A nanobody against an AAA family ATPase from Acetobacteraceae

The target is an AAA family ATPase from Acetobacteraceae, possibly a single domain of the full protein.

Target sequence: MAEAAPILWLIAGPNGVGKTTYARRYLRTAAGTERFVNLDELARGLSPLTQTPDAQTATRAARLVLTLVEEGIAARRSFALETTLAGLTHLRTVQSAKSAGFGVNLLFCILPDVGLALRRIADRVAAGGHAVPEADARRRFPRACANFARYAAACDLWRILDTQLAEPRLVASGPPSAIADPALLAGLPAPLKQAVTPG

Starting nanobody, numbered sequentially along the chain: QVKLEESGGGLVQAGGSLRLSCAASGRTEDIVRAGWFRQTPGKERELVAAISVGGGRTHYADSVKGRFTISRDNAKSTVYLQMNSLKPEDTAVYYCAANVFFSFDNYWGPGTQVTVSS

Computed backbone of the complex, before any changes:
Amino acid sequence: MAEAAPILWLIAGPNGVGKTTYARRYLRTAAGTERFVNLDELARGLSPLTQTPDAQTATRAARLVLTLVEEGIAARRSFALETTLAGLTHLRTVQSAKSAGFGVNLLFCILPDVGLALRRIADRVAAGGHAVPEADARRRFPRACANFARYAAACDLWRILDTQLAEPRLVASGPPSAIADPALLAGLPAPLKQAVTPG
Amino acid sequence: QVKLEESGGGLVQAGGSLRLSCAASGRTEDIVRAGWFRQTPGKERELVAAISVGGGRTHYADSVKGRFTISRDNAKSTVYLQMNSLKPEDTAVYYCAANVFFSFDNYWGPGTQVTVSS
């Protein structure tokens, strides 16, 4: 049934930054992986024989994500939602969760530029993993960075994690904003630097 | 790794007030959210109030809005529930609960009885 203080964890970041690997390795759960809602994995379940689902399958997966999110909020059970943050759809998710008594925490995984993310996607595909169309990854990367501030303002807690190394490094946290690694922050896209800089 | 202990429960007449305290010990820096739940015999625990540690945002069940106030110590080791205008329907065991960083699991205190007499 309902849990005590339920939490929605937004596990966020552009394609290729490693958010899924980090989330599944470190987010502890007695309930296993069923508490993770991930668009790419749902699209795979709808089209398991392809590395890149077509647009109709992606649309069906997106609708299923919203249904699973609504069900998770109604059940008042903690869950993780993995998202690129490239769209604003989940601002409504955050508000719905807050209205239902959830705390909402944002973990934003990032790399200094989209080129590094594209390299990781290519390596993953070469190893038999999921593809993401390059045009989509290039489009989503700057949008996720630009949208960070709006999502951070809506959440109860946020952290920016640099995922260049196997172990993620904390760049900044809030609220209130605190810079944990000025050198890593300096290398990140401008919207993120602006979002965590006072004033 | 987090231990929670409640205090402040007891017997009070309707219309009266009580203040519950929840002391946290252990790795309290990992706590991201804390709250109060209550349970009457034969019913499931229900959320009464919650507070997020980072931003201090509060949430209340409809049945207690305007009467109960959750707050926390600046040191972030103790969470309080101020209960005013108590009603017999508020009689329950009250539990403190906490969520810790990057975990779905909760920590619970042993509970404290609140009894509101007519």
């Amino acid at each position: 049934m309902a849990e005590a203080a339920p939490i929605l964890w937004l596990i966020a970041g552009p394609n290729g930054v490693g958010k899924t690997t980090y989330a599944r390795r470190y987010l502890r759960t007695a309930a296993g992986t069923e508490r993770f809602v991930n668009l790419d994995e749902l699209a795979r379940g709808l089209s398991p024989l392809t590395q890149t689902p077509d647009a109709q399958t992606a649309t069906r997966a997106a609708r299923l994500v919203l249904t699973l999110v609504e069900e998770g909020i109604a059940a008042r059970r903690s869950f993780a939602l993995e998202t690129t943050l490239a769209g604003l759809t989940h601002l409504r998710t955050v508000q719905s969760a807050k209205s239902a008594g959830f705390g909402v925490n944002l973990l934003f995984c990032i790399l200094p530029d989209v080129g590094l993310a594209l390299r990781r996607i290519a390596d993953r595909v070469a190893a038999g993993g999921h593809a993401v169309p390059e045009a989509d990854a290039r489009r989503r990367f700057p949008r996720a960075c630009a949208n960070f501030a709006r999502y951070a303002a809506a959440c109860d807690l946020w952290r920016i994690l640099d995922t260049q190394l196997a172990e993620p490094r904390l760049v900044a946290s809030g609220p209130p904003s605190a810079i944990a690694d000025p050198a890593l922050l300096a290398g990140l896209p401008a919207p993120l630097k602006q979002a965590v800089t006072p004033g | 790794q987090v231990k929670l202990e409640e205090s402040g429960g007891g017997l009070v007449q309707a219309g009266g007030s009580l203040r519950l305290s929840c002391a946290a010990s252990g790795r309290t820096e990992d706590i991201v959210r804390a709250g109060w739940f209550r349970q009457t015999p034969g019913k499931e625990r229900e959320l009464v109030a919650a507070i997020s540690v980072g931003g201090g945002r509060t949430h209340y069940a409809d049945s207690v809005k305007g009467r109960f106030t959750i707050s926390r110590d600046n040191a972030k080791s103790t969470v309080y529930l101020q209960m005013n205008s108590l009603k017999p329907e508020d009689t329950a065991v009250y539990y403190c609960a906490a969520n810790v960083f990057f975990s779905f699991d909760n920590y619970w205190g042993p509970g404290t009885q609140v009894t509101v007499s007519s």

Structures and outcomes alike are computed, not measured: a model generates each interface, and the binding effect is predicted by scoring it.

The first candidate carries F102V in CDR3. In the starting design, F102 sits among the target's W9, Y22, A23, Y26, L27 and L107, and its backbone pairs with that of target R28. The replacement is computed to be neutral, so the starting design remains the current lead. V102 still touches W9, Y26 and L27 but no longer reaches Y22, A23 or L107. Valine is smaller yet still greasy, which may be why little changes.

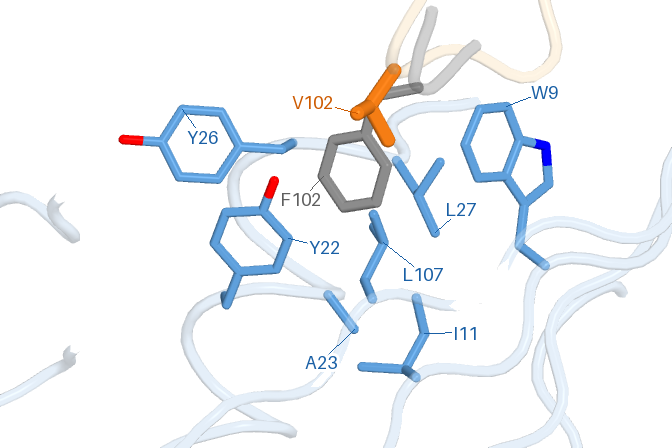
Close-up of F102V, with the old side chain in gray, the new one in orange and target residues W9, I11, Y22, A23, Y26, L27 and L107 in blue. Only one of the repeated predictions is pictured each time, with dashes for its possible hydrogen bonds; only those that persist from model to model count as bonds in the text.

Next comes S103H, one position along in CDR3. S103 makes only light contact with the target's W9, L27 and R28. The candidate is expected to be a much weaker binder, and the lead stands. The model finds no reliable placement for H103, so there are no new contacts to read. Histidine is far bulkier than serine, and crowding is a plausible cause.

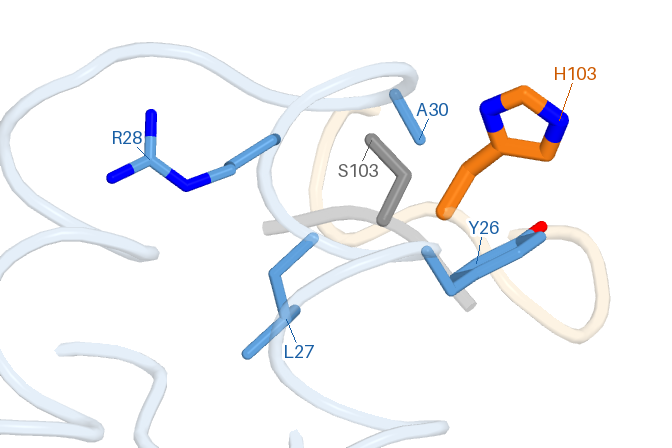
Close-up of S103H, with target residues Y26, L27, R28 and A30.

N106D changes the far end of CDR3, where N106 rests against target A4. The candidate comes out far behind in the prediction and is not carried forward. D106 has no dependable modelled position. The replacement adds a negative charge in a region where the target also has an acidic residue, E3, so repulsion may contribute.

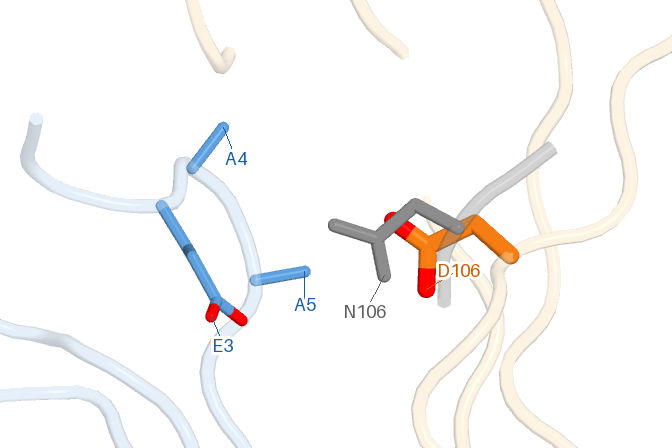
Close-up of N106D, with target residues E3, A4 and A5.

F102L returns to the pocket where F102 meets the target's W9, Y22, A23, Y26, L27 and L107. This candidate is predicted to bind more tightly, by a plain margin, and becomes the current lead. L102 touches Y26, L27 and L107, fewer residues than phenylalanine did, so the contacts do not explain the gain. Leucine may simply suit this greasy pocket better, being slimmer than phenylalanine but longer than valine.

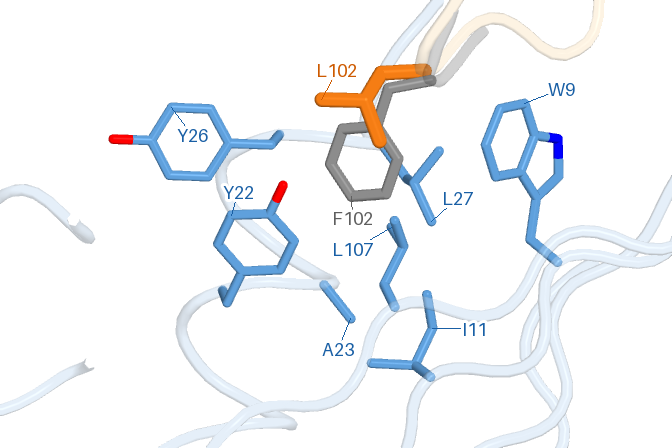
Close-up of F102L, with target residues W9, I11, Y22, A23, Y26, L27 and L107.

G55S is in CDR2, where G55 only grazes the target's D156 and P175. Here the modelled interaction gets much stronger, and S55 joins L102 in the current lead. S55 lies against D156, hydrogen-bonds to it through its side chain, and also pairs with it backbone to backbone. A small polar side chain probably suits this acidic neighbor, offering a hydrogen bond that glycine cannot.

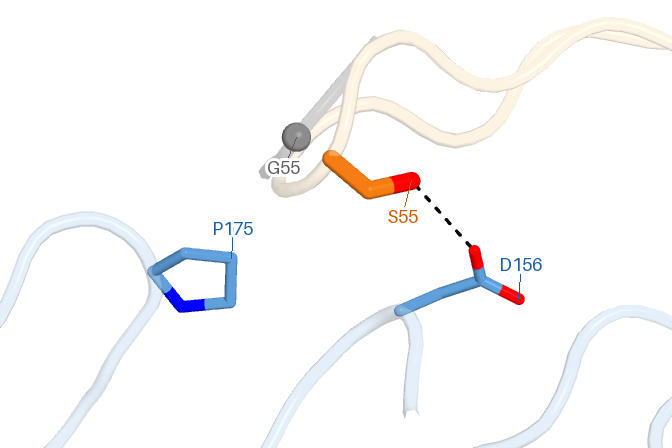
Close-up of G55S, with target residues D156 and P175.

S52K is also in CDR2. S52 is a small residue resting against target D156. The replacement is computed to be strongly unfavorable, and the lead is unchanged. K52 has no trustworthy modelled position. Charge does not account for this, since lysine should be attracted to an aspartate; the longer side chain may be hard to accommodate.

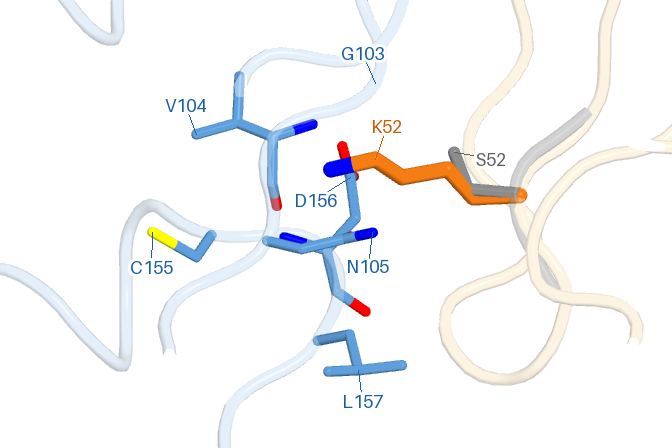
Close-up of S52K laid onto the earlier design's pose, with target residues G103, V104, N105, C155, D156 and L157.

The next candidate combines R33K + S52Y + F104Y. R33, in CDR1, hydrogen-bonds to the backbone of target P6 and G101 and touches I7, F102 and G103. S52 meets D156, while F104 is surrounded by W9, L27, T29, R35, F36, S78 and F79, with a backbone pairing to R28. Together the three are expected to give a much weaker binder, and the lead stays. K33 now bonds to the backbone of A5, Y52 to that of P6, G101 and G103, and Y104 to that of R35 and A80. Elsewhere, N99 loses its hydrogen bond to the backbone of A5, and F37 loses its contacts with A4 and A5. Y52 appears to take over backbone sites that R33 used, which may disturb the arrangement, but the blame cannot be divided among the three.

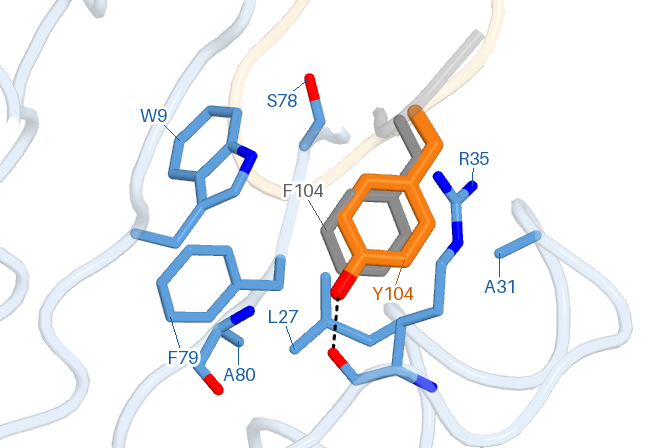
Close-up of F104Y, with target residues W9, L27, A31, R35, S78, F79 and A80.

L102F + S103P + N106S changes three CDR3 positions. In the current lead, L102 touches the target's Y22, Y26 and L27 and pairs with the backbone of R28; S103 brushes W9, L27 and R28; N106 rests on A4. The candidate scores about level with the lead in the prediction, so nothing is carried forward. F102 keeps only Y26, P103 gains firmer contact with W9, Y26 and L27, and S106 hardly meets A4. Gains and losses may offset one another, though the individual effects are hidden.

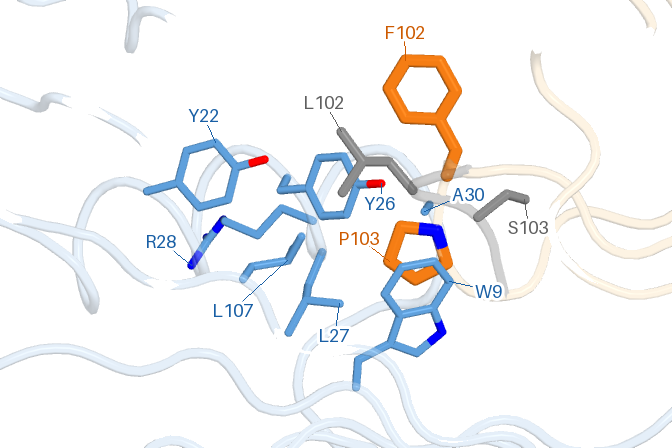
Close-up of L102F and S103P, with target residues W9, Y22, Y26, L27, R28, A30 and L107.

V32E + G54I + N106H spans all three loops. V32 sits on target L157, G54 lightly meets D156 and P175, and N106 rests on A4. This candidate is predicted to bind far more weakly, and the lead holds. E32 keeps L157 and adds a hydrogen bond to N105, I54 reaches L157 and P175, and H106 stays on A4. However, S55 loses its backbone pairing with D156, a likely cost that the new contacts do not repay. No single replacement can be blamed.

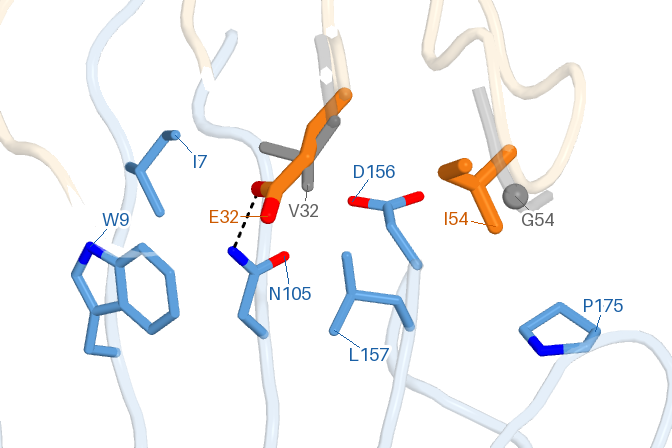
Close-up of V32E and G54I, with target residues I7, W9, N105, D156, L157 and P175.

The next candidate is R33G + S103F + N106H. R33 hydrogen-bonds to the backbone of target P6 and G101, S103 lightly touches W9, L27 and R28, and N106 contacts A4. It falls far behind the lead in the prediction and is set aside. None of the three new residues is placed with confidence. Glycine has no side chain to replace the hydrogen bonds of R33, a probable part of the loss, but the combination does not isolate it.

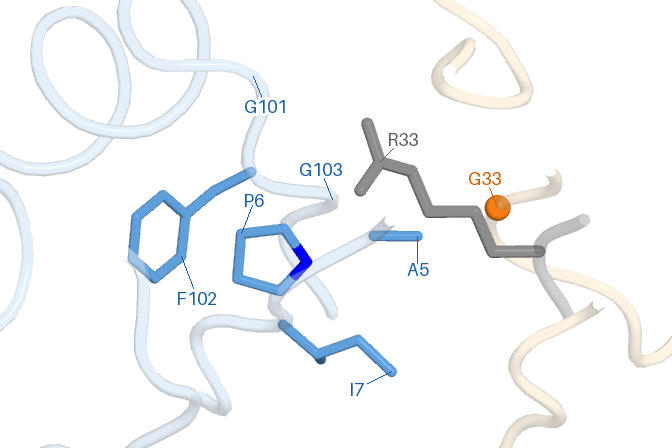
Close-up of R33G, with target residues A5, P6, I7, G101, F102 and G103.

S55G + F104I + N106T touches CDR2 and CDR3. S55 bonds to target D156, F104 fills the space between W9, L27, T29, R35, F36, S78 and F79, and N106 rests on A4. The set is computed to be highly unfavorable, leaving the lead as it was. The model gives no firm position for any of the new residues. Glycine at 55 gives up the side-chain hydrogen bond to D156, which probably hurts, while the shares of I104 and T106 remain unknown.

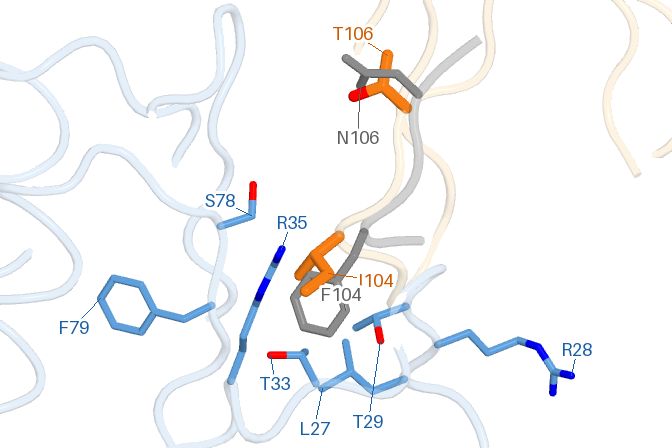
Close-up of F104I and N106T, with target residues L27, R28, T29, T33, R35, S78 and F79.

In S55D + R57K + F101Q, S55 again starts from its bonds to target D156. R57 forms a salt bridge with D156 and hydrogen-bonds to the backbone of F102, despite lying close to the like-charged K98. F101 meets W9, L107, L157 and R159. The modelled interaction gets much weaker, and the lead survives. No replacement has a convincing modelled position. An aspartate at 55 would put a second negative charge beside D156, a likely problem, though all three changes may matter.

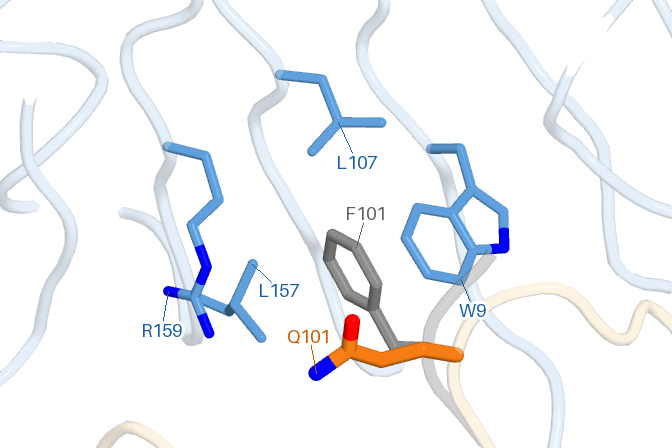
Close-up of F101Q laid onto the earlier design's pose, with target residues W9, L107, L157 and R159.

S55Y + L102V + S103A comes next. S55 hydrogen-bonds to target D156, L102 lies against Y22, Y26 and L27, and S103 only skims W9, L27 and R28. The candidate is expected to bind far more weakly, so the lead is retained. Y55 touches D156 and P175 but makes neither of serine's hydrogen bonds, V102 keeps only Y26, and A103 barely meets W9 and R28. Losing the bonds to D156 is a reasonable suspect, not an isolated cause.

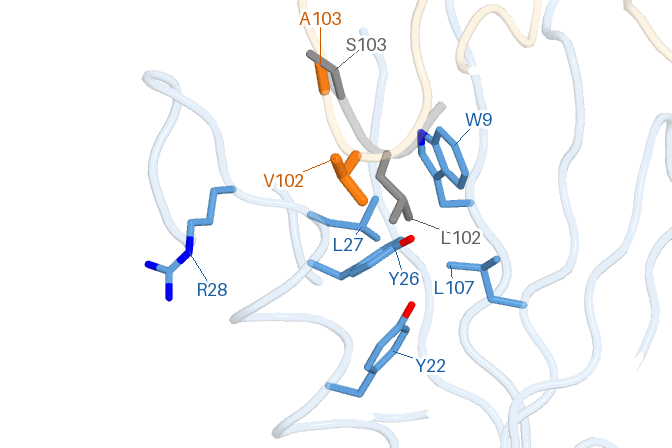
Close-up of L102V and S103A, with target residues W9, Y22, Y26, L27, R28 and L107.

V32T + S52N + F101W follows. V32 sits on target L157, S52 on D156, and F101 against W9, L107, L157 and R159. This candidate comes out plainly ahead in the prediction, and all three replacements enter the current lead. T32, N52 and W101 touch the same target residues as their predecessors. Nearby, D30 gains a salt bridge with R159 and the backbone of E29 hydrogen-bonds to R159, while R33 gives up I7, F102 and G103 for A5. The new pairing of opposite charges may help, but credit belongs to the set.

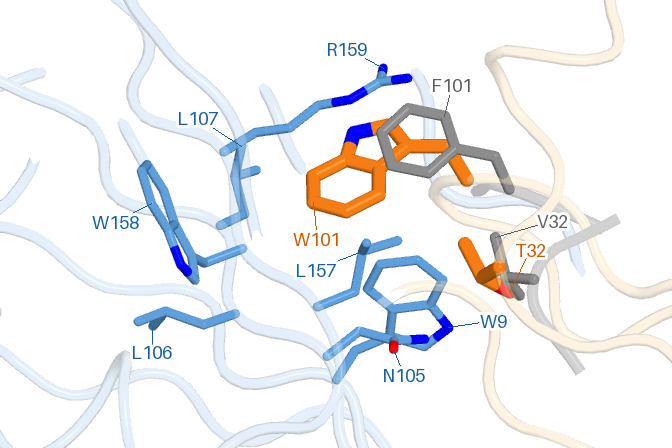
Close-up of F101W and V32T, with target residues W9, N105, L106, L107, L157, W158 and R159.

T32M + G54L + S103H builds on that lead. T32 contacts target L157, G54 lightly touches D156, L157 and P175, and the backbone of S103 now hydrogen-bonds to W9. The candidate is predicted to be a much weaker binder and is not adopted. M32, L54 and H103 all lack a reliable placement. Bulk at 103 is again a possible culprit, as S103H also fares badly alone, but the other two changes may contribute.

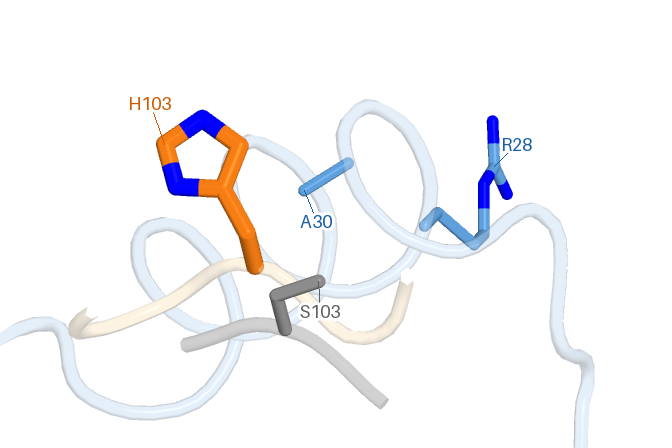
Close-up of S103H, with target residues R28 and A30.

The overall best is therefore the design with V32T, S52N, G55S, F101W and F102L, predicted to bind far more tightly than the starting nanobody.

Best design: QVKLEESGGGLVQAGGSLRLSCAASGRTEDITRAGWFRQTPGKERELVAAINVGSGRTHYADSVKGRFTISRDNAKSTVYLQMNSLKPEDTAVYYCAANVWLSFDNYWGPGTQVTVSS

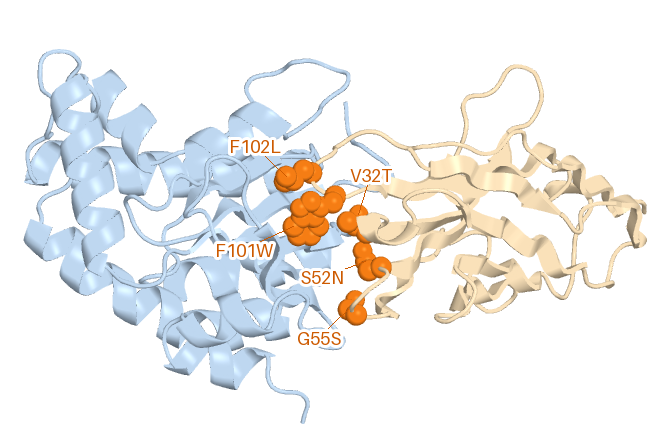
The whole final complex, with the target in pale blue, the binder in pale orange and the side chains that differ from the start as orange spheres.

For this target, the predictions favor a small polar residue at binder position 55, beside target D156. Serine is the best-supported choice; glycine, aspartate and tyrosine all appear in much weaker candidates, the last two only in combinations. At 52, also near D156, lysine is clearly disfavored, while asparagine is accepted within a successful set. R57 is worth keeping for its salt bridge with D156, although its only replacement comes with others.

The greasy pocket around target Y22, Y26, L27 and L107 favors leucine at 102 over phenylalanine or valine. Beside it, large aromatics suit 101, where tryptophan belongs to a winning set, and phenylalanine at 104 is best left alone, since tyrosine and isoleucine occur only in failing combinations. Position 103 favors serine and disfavors histidine; proline is tolerated in one mixed candidate.

In CDR1, R33 reaches the target's backbone near A5 and P6, and neither lysine nor glycine appears in a candidate that holds up. Threonine at 32 and the acidic D30 near target R159 accompany the best prediction. At 106, asparagine remains the safest choice and aspartate should be avoided. Overall, the predictions favor compact polar contacts at D156, well-fitted greasy side chains in the pocket, and caution with added bulk or negative charge.